Researcher: The target is an anti-sigma factor antagonist from Streptomyces, with the sequence MPETHEPSAPAPAAGPTVLALPGEIDLATVPALSARLDALTARPRPDLVLDLRPTEFIDCAGLGVLCRARNRVLARRGRLRLVTDSARFLRMLRVTGLGGVFEVQPRLPDLPAGTYSRC

The starting design is a 90-residue minibinder: MTVIVDLRFPPGLDPGFIAERNAASIGLVLRAHPRYRVEVTVEVDEGRRVARITIRSDMPIEQMRRAVRAYIAMFVERYGPDIEFDVRPA

The predicted pose of the binder on its target:
């Protein structure tokens, strides 16, 4: 069900933009992901949830893209949340000095119907 | 505070592309801590197949060196295991 919703058209949908990131996030895939995240964060007060539970692999290139998205969100006084309980991912954050930097949670937040989408 | 990354590349890899990409990502990772200012510059010698990434910041030097080294080590292990590197305080 890979559909990106642009929330600007329908007024009744309130809540964060949720994007699932299946597969690999690495040097080959990050250009497309970065462009997508730039678009999703190019609005006032972006509220973005990145669901990494279907992510099969993420490496140092992926960390850079996540950091870019976070910087863009914070510059616009928004909020970025990552959804994962991966011990490998959490260790990767820690060893690169990003422990405590991202808001990370094991499950999706409670959401209004129709806000979930996959990349 | 200043951390220096020196890289040496085997034939077949693009020193400039790799060094600039790592410098950009290192900058993004270190700037995720908004309290610190971070400047990153790159010098590339294509003929000698070496590059130097210089990171300047008000971050404590040991914290900088560890984070930068962790990043470079992960990149090298994944994408360029024959790349030689050194990460040190200046």
């Amino acid at each position: 069900m890979p559909e990106t919703h642009e929330p600007s058209a329908p007024a009744p949908a309130a809540g964060p933009t949720v994007l699932a990131l299946p597969g690999e996030i690495d040097l080959a895939t990050v250009p497309a992901l970065s462009a997508r995240l730039d678009a999703l964060t190019a609005r006032p007060r972006p509220d973005l949830v990145l669901d990494l539970r279907p992510t099969e692999f993420i490496d140092c290139a992926g960390l850079g893209v996540l950091c870019r998205a976070r910087n863009r969100v914070l510059a616009r006084r928004g909020r970025l949340r990552l959804v994962t309980d991966s011990a490998r991912f959490l260790r990767m954050l820690r060893v690169t000095g990003l422990g405590g930097v991202f808001e990370v949670q094991p499950r999706l937040p409670d959401l209004p119907a129709g806000t979930y989408s996959r990349c | 505070m200043t951390v220096i990354v020196d890289l040496r590349f085997p034939p077949g890899l693009d020193p400039g592309f790799i060094a600039e990409r790592n410098a950009a990502s290192i900058g993004l990772v270190l700037r995720a801590h908004p309290r610190y200012r971070v400047e990153v510059t790159v010098e590339v010698d294509e003929g000698r197949r070496v590059a130097r990434i210089t990171i300047r910041s008000d971050m404590p030097i040991e914290q900088m060196r560890r984070a930068v080294r962790a990043y470079i080590a992960m990149f090298v292990e994944r994408y360029g295991p024959d790349i030689e590197f050194d990460v040190r305080p200046a």

Where do they meet?

Modeller: Two binder helices lie against the target. The first touches target L27, G64, R68, R70 and L98. The second covers target C60, M92, V95 and T96 and reaches loops carrying the acidic D26 and D59. All the structures and outcomes here are computed from models of the interface, and none is measured.

Researcher: Binder A32, in the first helix, hydrogen-bonds through its backbone to target R70. What does A32L do?

Modeller: Predicted affinity falls sharply, and the mutant cannot be placed reliably on the target. Leucine could make the same backbone bond, so its extra bulk is the likelier problem. The starting sequence remains the working design.

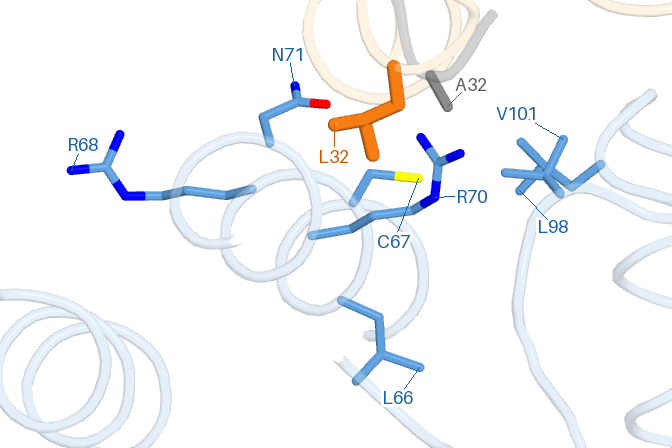
A32L is overlaid on the earlier pose near target C67, R70 and N71, with the old side chain gray, the new one orange and target residues blue. Here and below, any dashes link polar atoms that lie close in one sampled model; some don't hold up in repeat predictions, and the text doesn't count them.

Researcher: In the same helix, V29 rests against target L98. How does V29T fare?

Modeller: The swap is predicted to be very damaging, with no dependable binding arrangement. Threonine is about the size of valine but trades a methyl for a hydroxyl, which suggests that this spot needs a nonpolar surface.

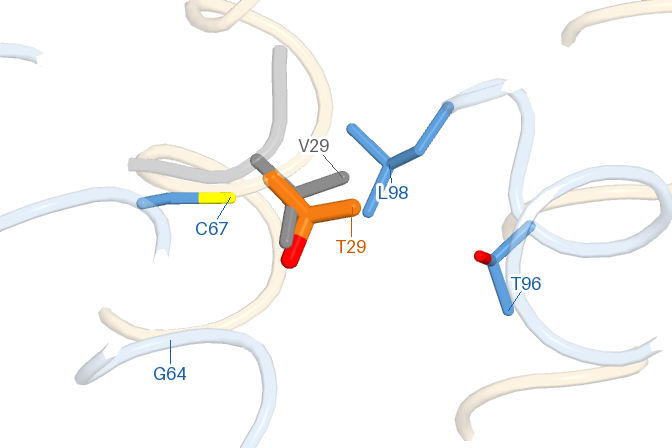
V29T is shown with target G64, C67, T96 and L98.

Researcher: R78, in the binder's second helix, forms salt bridges with target D26 and D59 and leans on F57. What about R78I?

Modeller: Predicted affinity drops steeply, and the binder's position becomes uncertain. Isoleucine has neither the reach nor the positive charge to pair with those acids, which probably explains the loss.

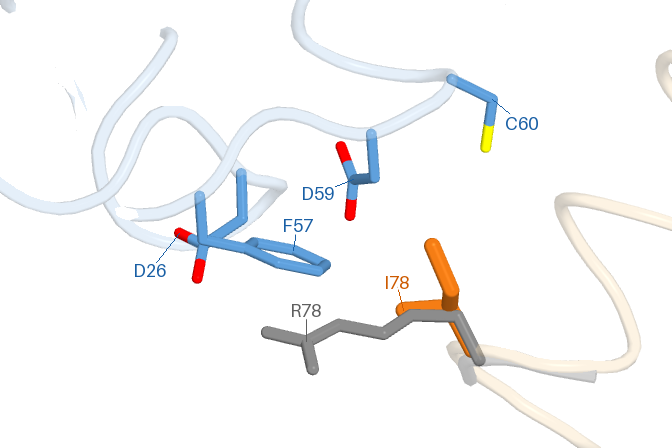
R78I is overlaid on the earlier pose beside target D26, F57 and D59.

Researcher: Back at binder A32, with its backbone bond to target R70, what happens with A32R?

Modeller: It is predicted to be severely damaging, and no convincing complex emerges. Arginine is much longer than alanine and would bring positive charge near target R68 and R70, so repulsion may add to crowding.

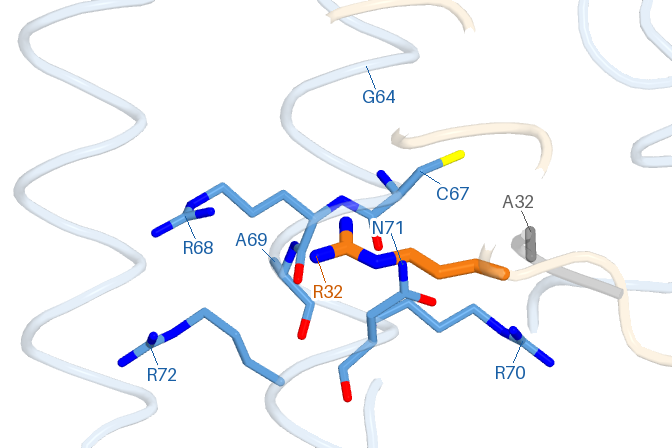
A32R is overlaid on the earlier pose among target C67, R68, R70 and N71.

Researcher: F75 in the binder's second helix touches target C60. And F75I?

Modeller: There is a large fall in predicted affinity, with no trustworthy contacts to inspect. Both residues are hydrophobic, so the reach or flat shape of the ring seems to matter.

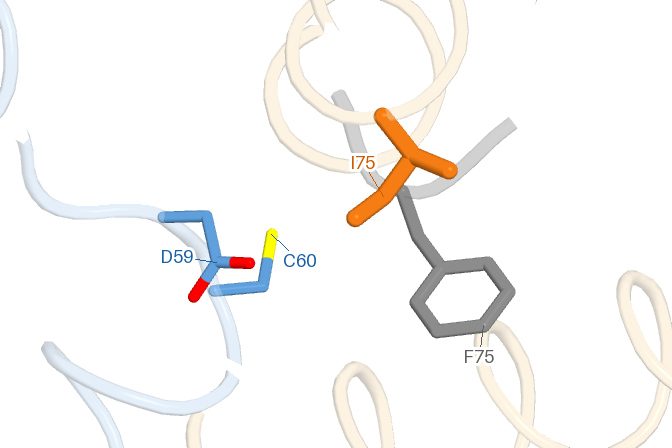
F75I appears beside target D59 and C60.

Researcher: Suppose binder A32, the backbone partner of target R70, takes the swap A32I.

Modeller: Predicted affinity falls far below that of the working design, and the mutant finds no clear seat. Isoleucine adds bulk close to the backbone, plausibly holding the helix away from the target.

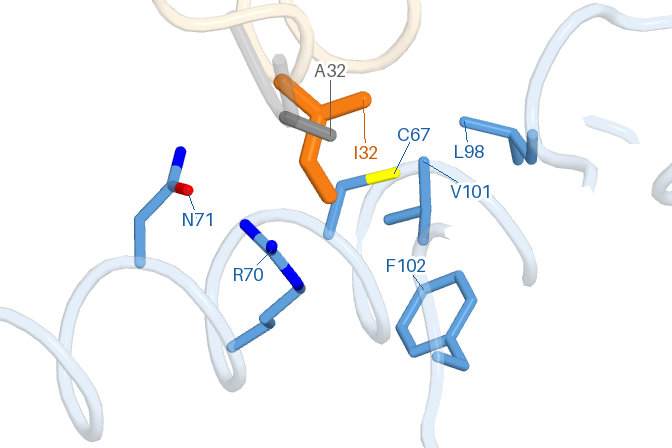
A32I is drawn with target C67, R70, N71, L98 and V101.

Researcher: Binder Y79, in the second helix, lies against target L27 and D59, hydrogen-bonding to D59 and the backbone of L27. What does Y79V give?

Modeller: A heavy loss of predicted affinity, with the bound geometry unresolved. Valine lacks both the ring and the hydroxyl, so it probably gives up packing and hydrogen bonds together.

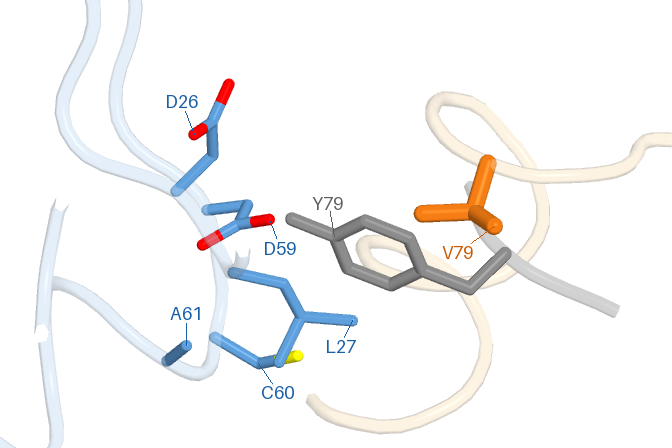
Y79V is shown with target D26, L27 and D59.

Researcher: A70 in that helix sits against target V95 and T96. How about A70F?

Modeller: That is predicted to be damaging. The ring keeps both contacts and adds target M92, while binder S25 reaches target C60 and binder V29 reaches L63 and C67. However, binder F75 leaves target C60, and binder Y79 loses its packing and hydrogen bond with L27. The ring seems to shift the binder at the expense of more valuable contacts.

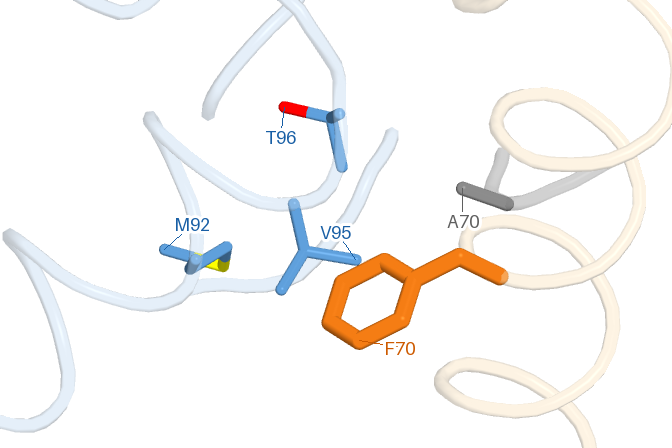
A70F is shown against target M92, V95 and T96.

Researcher: H33, in the loop after the binder's first helix, hydrogen-bonds to the backbone of target G97. What does H33Q change?

Modeller: It is predicted to be tolerated, with about the same affinity. Glutamine bonds to the backbones of target T96 and G97 and rests on G97, and binder M74 picks up target D59. Those additions bring no clear benefit, perhaps because polar groups bond to water about as well. The working design keeps H33.

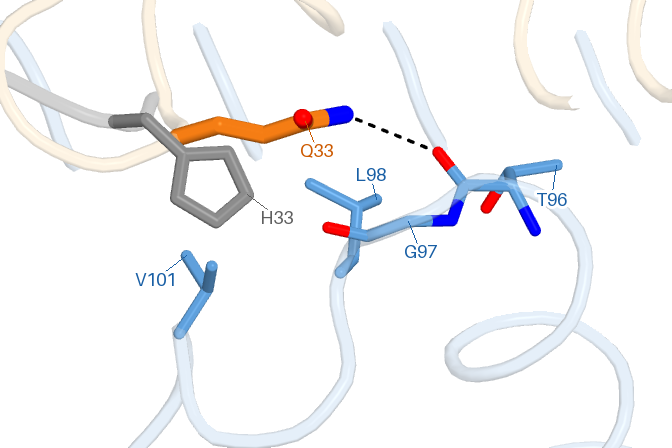
H33Q appears with target T96, G97, L98 and V101.

Researcher: What if binder A70, next to target V95 and T96, undergoes A70L?

Modeller: Predicted affinity plunges, and the model cannot settle on a placement. Alanine seems best suited to this close approach, though size alone does not explain why leucine fares worse than phenylalanine.

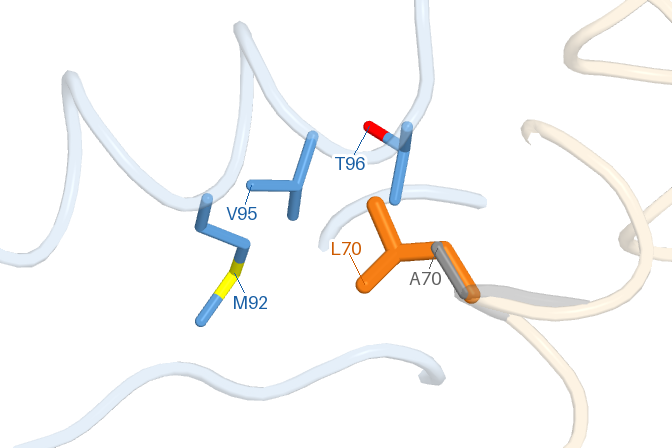
A70L is overlaid on the earlier pose by target M92, V95 and T96.

Researcher: And V29S, where the binder's valine meets target L98?

Modeller: This mutant is predicted to be strongly damaging, and its docking is unclear. Serine is both smaller and more polar. Taken with threonine, it points to a need for hydrophobic contact here.

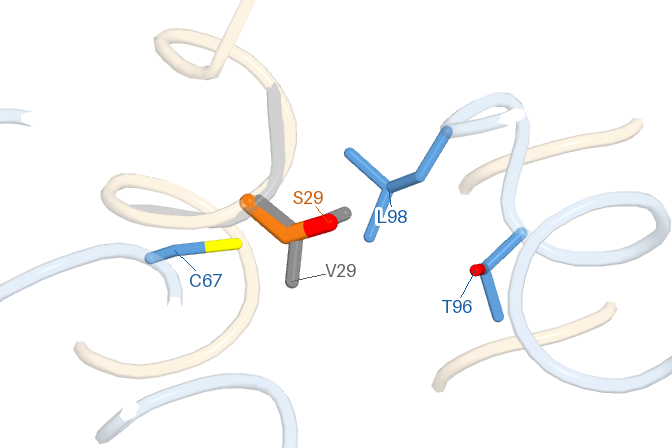
V29S is overlaid on the earlier pose near target C67, T96 and L98.

Researcher: Binder L28, in the first helix, lies against target G64 and R68. What comes of L28D?

Modeller: Predicted affinity rises greatly, and this becomes the working design. D28 touches target C67 and R68, and its backbone hydrogen-bonds to N71. Binder V29 also gains target C67, while binder A70 loses V95. A shorter, polar side chain may let the helix settle more favorably. Attraction to target R68 is conceivable, but no salt bridge is modelled.

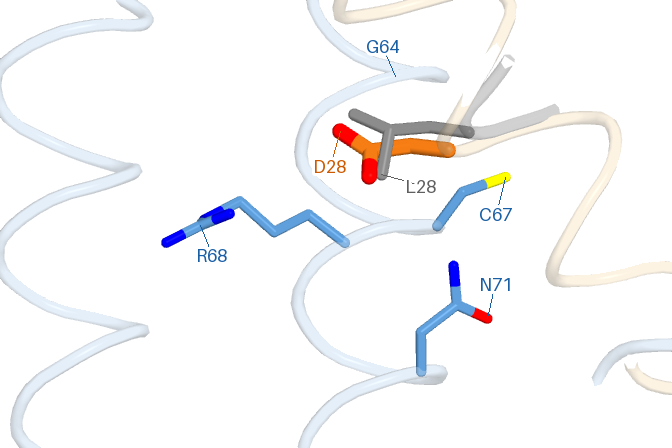
L28D is shown with target G64, C67, R68 and N71.

Researcher: In that design, Y71 of the second helix touches target C60 and hydrogen-bonds to its backbone. What about Y71M?

Modeller: Predicted affinity falls, so Y71 stays. Methionine contacts target C60 and T96 but cannot supply the hydroxyl's bond. Binder D28 moves to target G64, losing C67, R68 and N71, while binder V29 gains L63 and binder A67 gains T96. The tyrosine may help set the position of both helices.

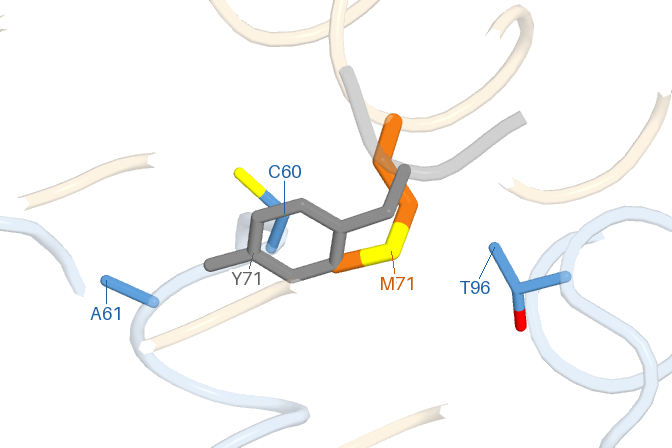
Y71M appears beside target C60, A61 and T96.

Researcher: G16, in the binder's first helix, has no consistent contact with the target. How does G16R compare?

Modeller: Predicted affinity is essentially unchanged. Arginine finds no lasting partner either, presumably because the position lies outside the interface. The swap is not carried forward.

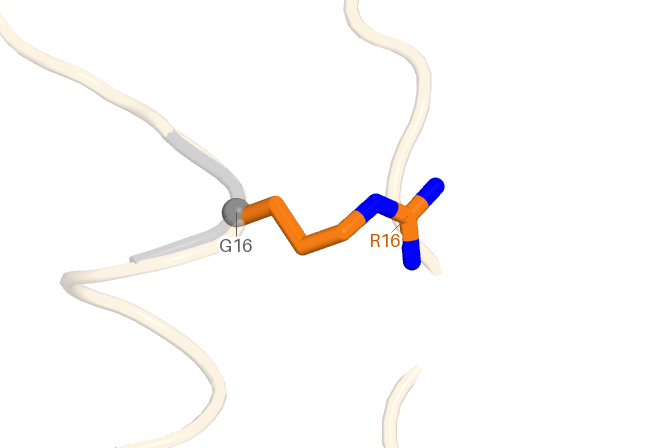
G16R is shown with no target residue close enough to draw.

Researcher: With D28 in place, binder A32 still bonds through its backbone to target R70. What does A32F do?

Modeller: It is predicted to be highly damaging. The ring reaches target C67, L98 and V101, and binder A67 gains T96, but the R70 bond disappears. Binder D28 also loses target C67, binder A70 loses T96, and binder Y71 loses its bond to C60. As with the other larger residues here, bulk probably prevents the close fit that alanine allows.

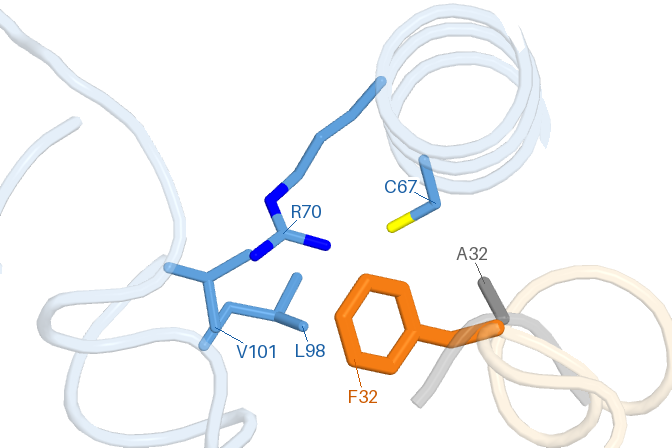
A32F is drawn with target C67, R70, L98 and V101, with the old binder overlaid on the new pose.

Researcher: R35 sits in a binder loop without a regular partner on the target. And R35G?

Modeller: The swap is predicted to be advantageous and joins the working design. Glycine makes no persistent contact itself, but nearby H33 now touches target L98. Glycine might let the loop relax, or removing a positive charge might help. The contacts do not settle the cause.

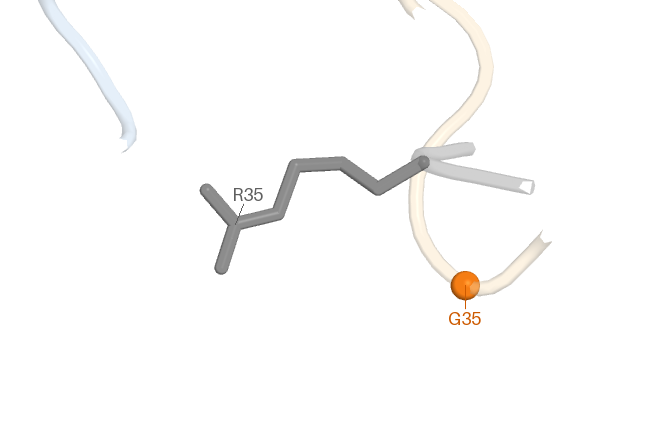
R35G is shown with the old binder overlaid on the new pose and no target residue near enough to draw.

Researcher: So binder H33 now touches target L98 as well as bonding to the backbone of G97. What follows from H33F?

Modeller: Predicted affinity rises, and the working design takes F33. The hydrogen bond is gone, but the ring nestles against target G97, L98 and V101. Binder R66 gains a bond to the backbone of target R94 and binder A70 regains V95, though binder Y71 loses its bond to C60. Since glutamine's extra bonding made little difference, this patch seems to reward nonpolar coverage more.

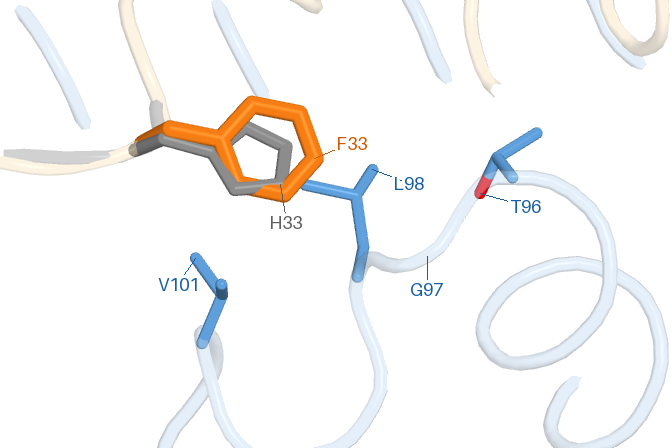
H33F is shown against target T96, G97, L98 and V101.

Researcher: Binder D28 at this point rests on target R68 and keeps its backbone bond to N71. What about D28N?

Modeller: It is predicted to be tolerated, with no clear gain, so D28 stays. Asparagine keeps both interactions and also touches target C67. This suggests that the advantage over leucine owes more to size or polarity than to negative charge.

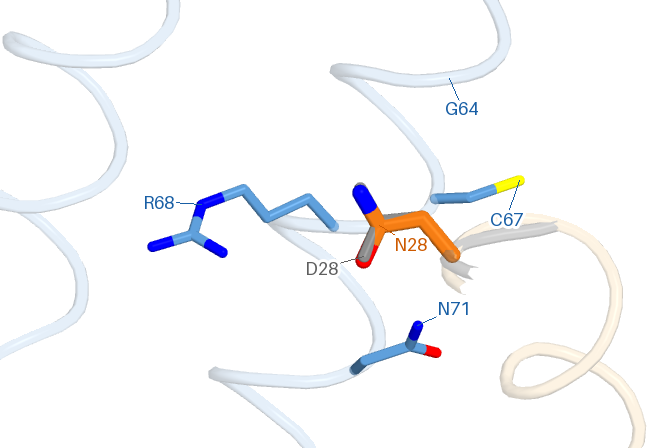
D28N appears with target G64, C67, R68 and N71.

Researcher: Which design ranks highest overall?

Modeller: The one carrying L28D, H33F and R35G, which has a confidently modelled interface and a predicted affinity far above the start. Its sequence is MTVIVDLRFPPGLDPGFIAERNAASIGDVLRAFPGYRVEVTVEVDEGRRVARITIRSDMPIEQMRRAVRAYIAMFVERYGPDIEFDVRPA

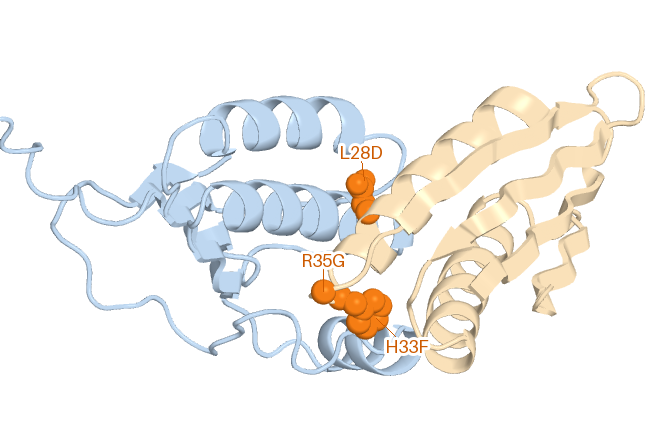
The whole final complex is shown with the target pale blue, the binder pale orange and the side chains that differ from the start as orange spheres.

Researcher: What does this target want from a binder?

Modeller: On the binder's second helix, the predictions favor a long, positive side chain at 78 for target D26 and D59, and a tyrosine at 79 to bond with L27 and D59. Aromatic rings at binder 71 and 75 suit the surface around target C60. Binder R21, M74 and R66 also make contact, but no mutant tests them.

On the first helix and its following loop, they favor a short polar residue at 28, charged or not, beside target R68 and N71. They also favor a nonpolar valine at 29 near target C67, a phenylalanine at 33 over target L98 and V101, and glycine over arginine at 35.

They argue against enlarging binder A32 or A70, making 29 polar, or replacing the second helix's rings and R78 with aliphatic side chains. A bigger residue can add contacts and still lower predicted affinity, so each swap is best judged by what happens across the whole interface.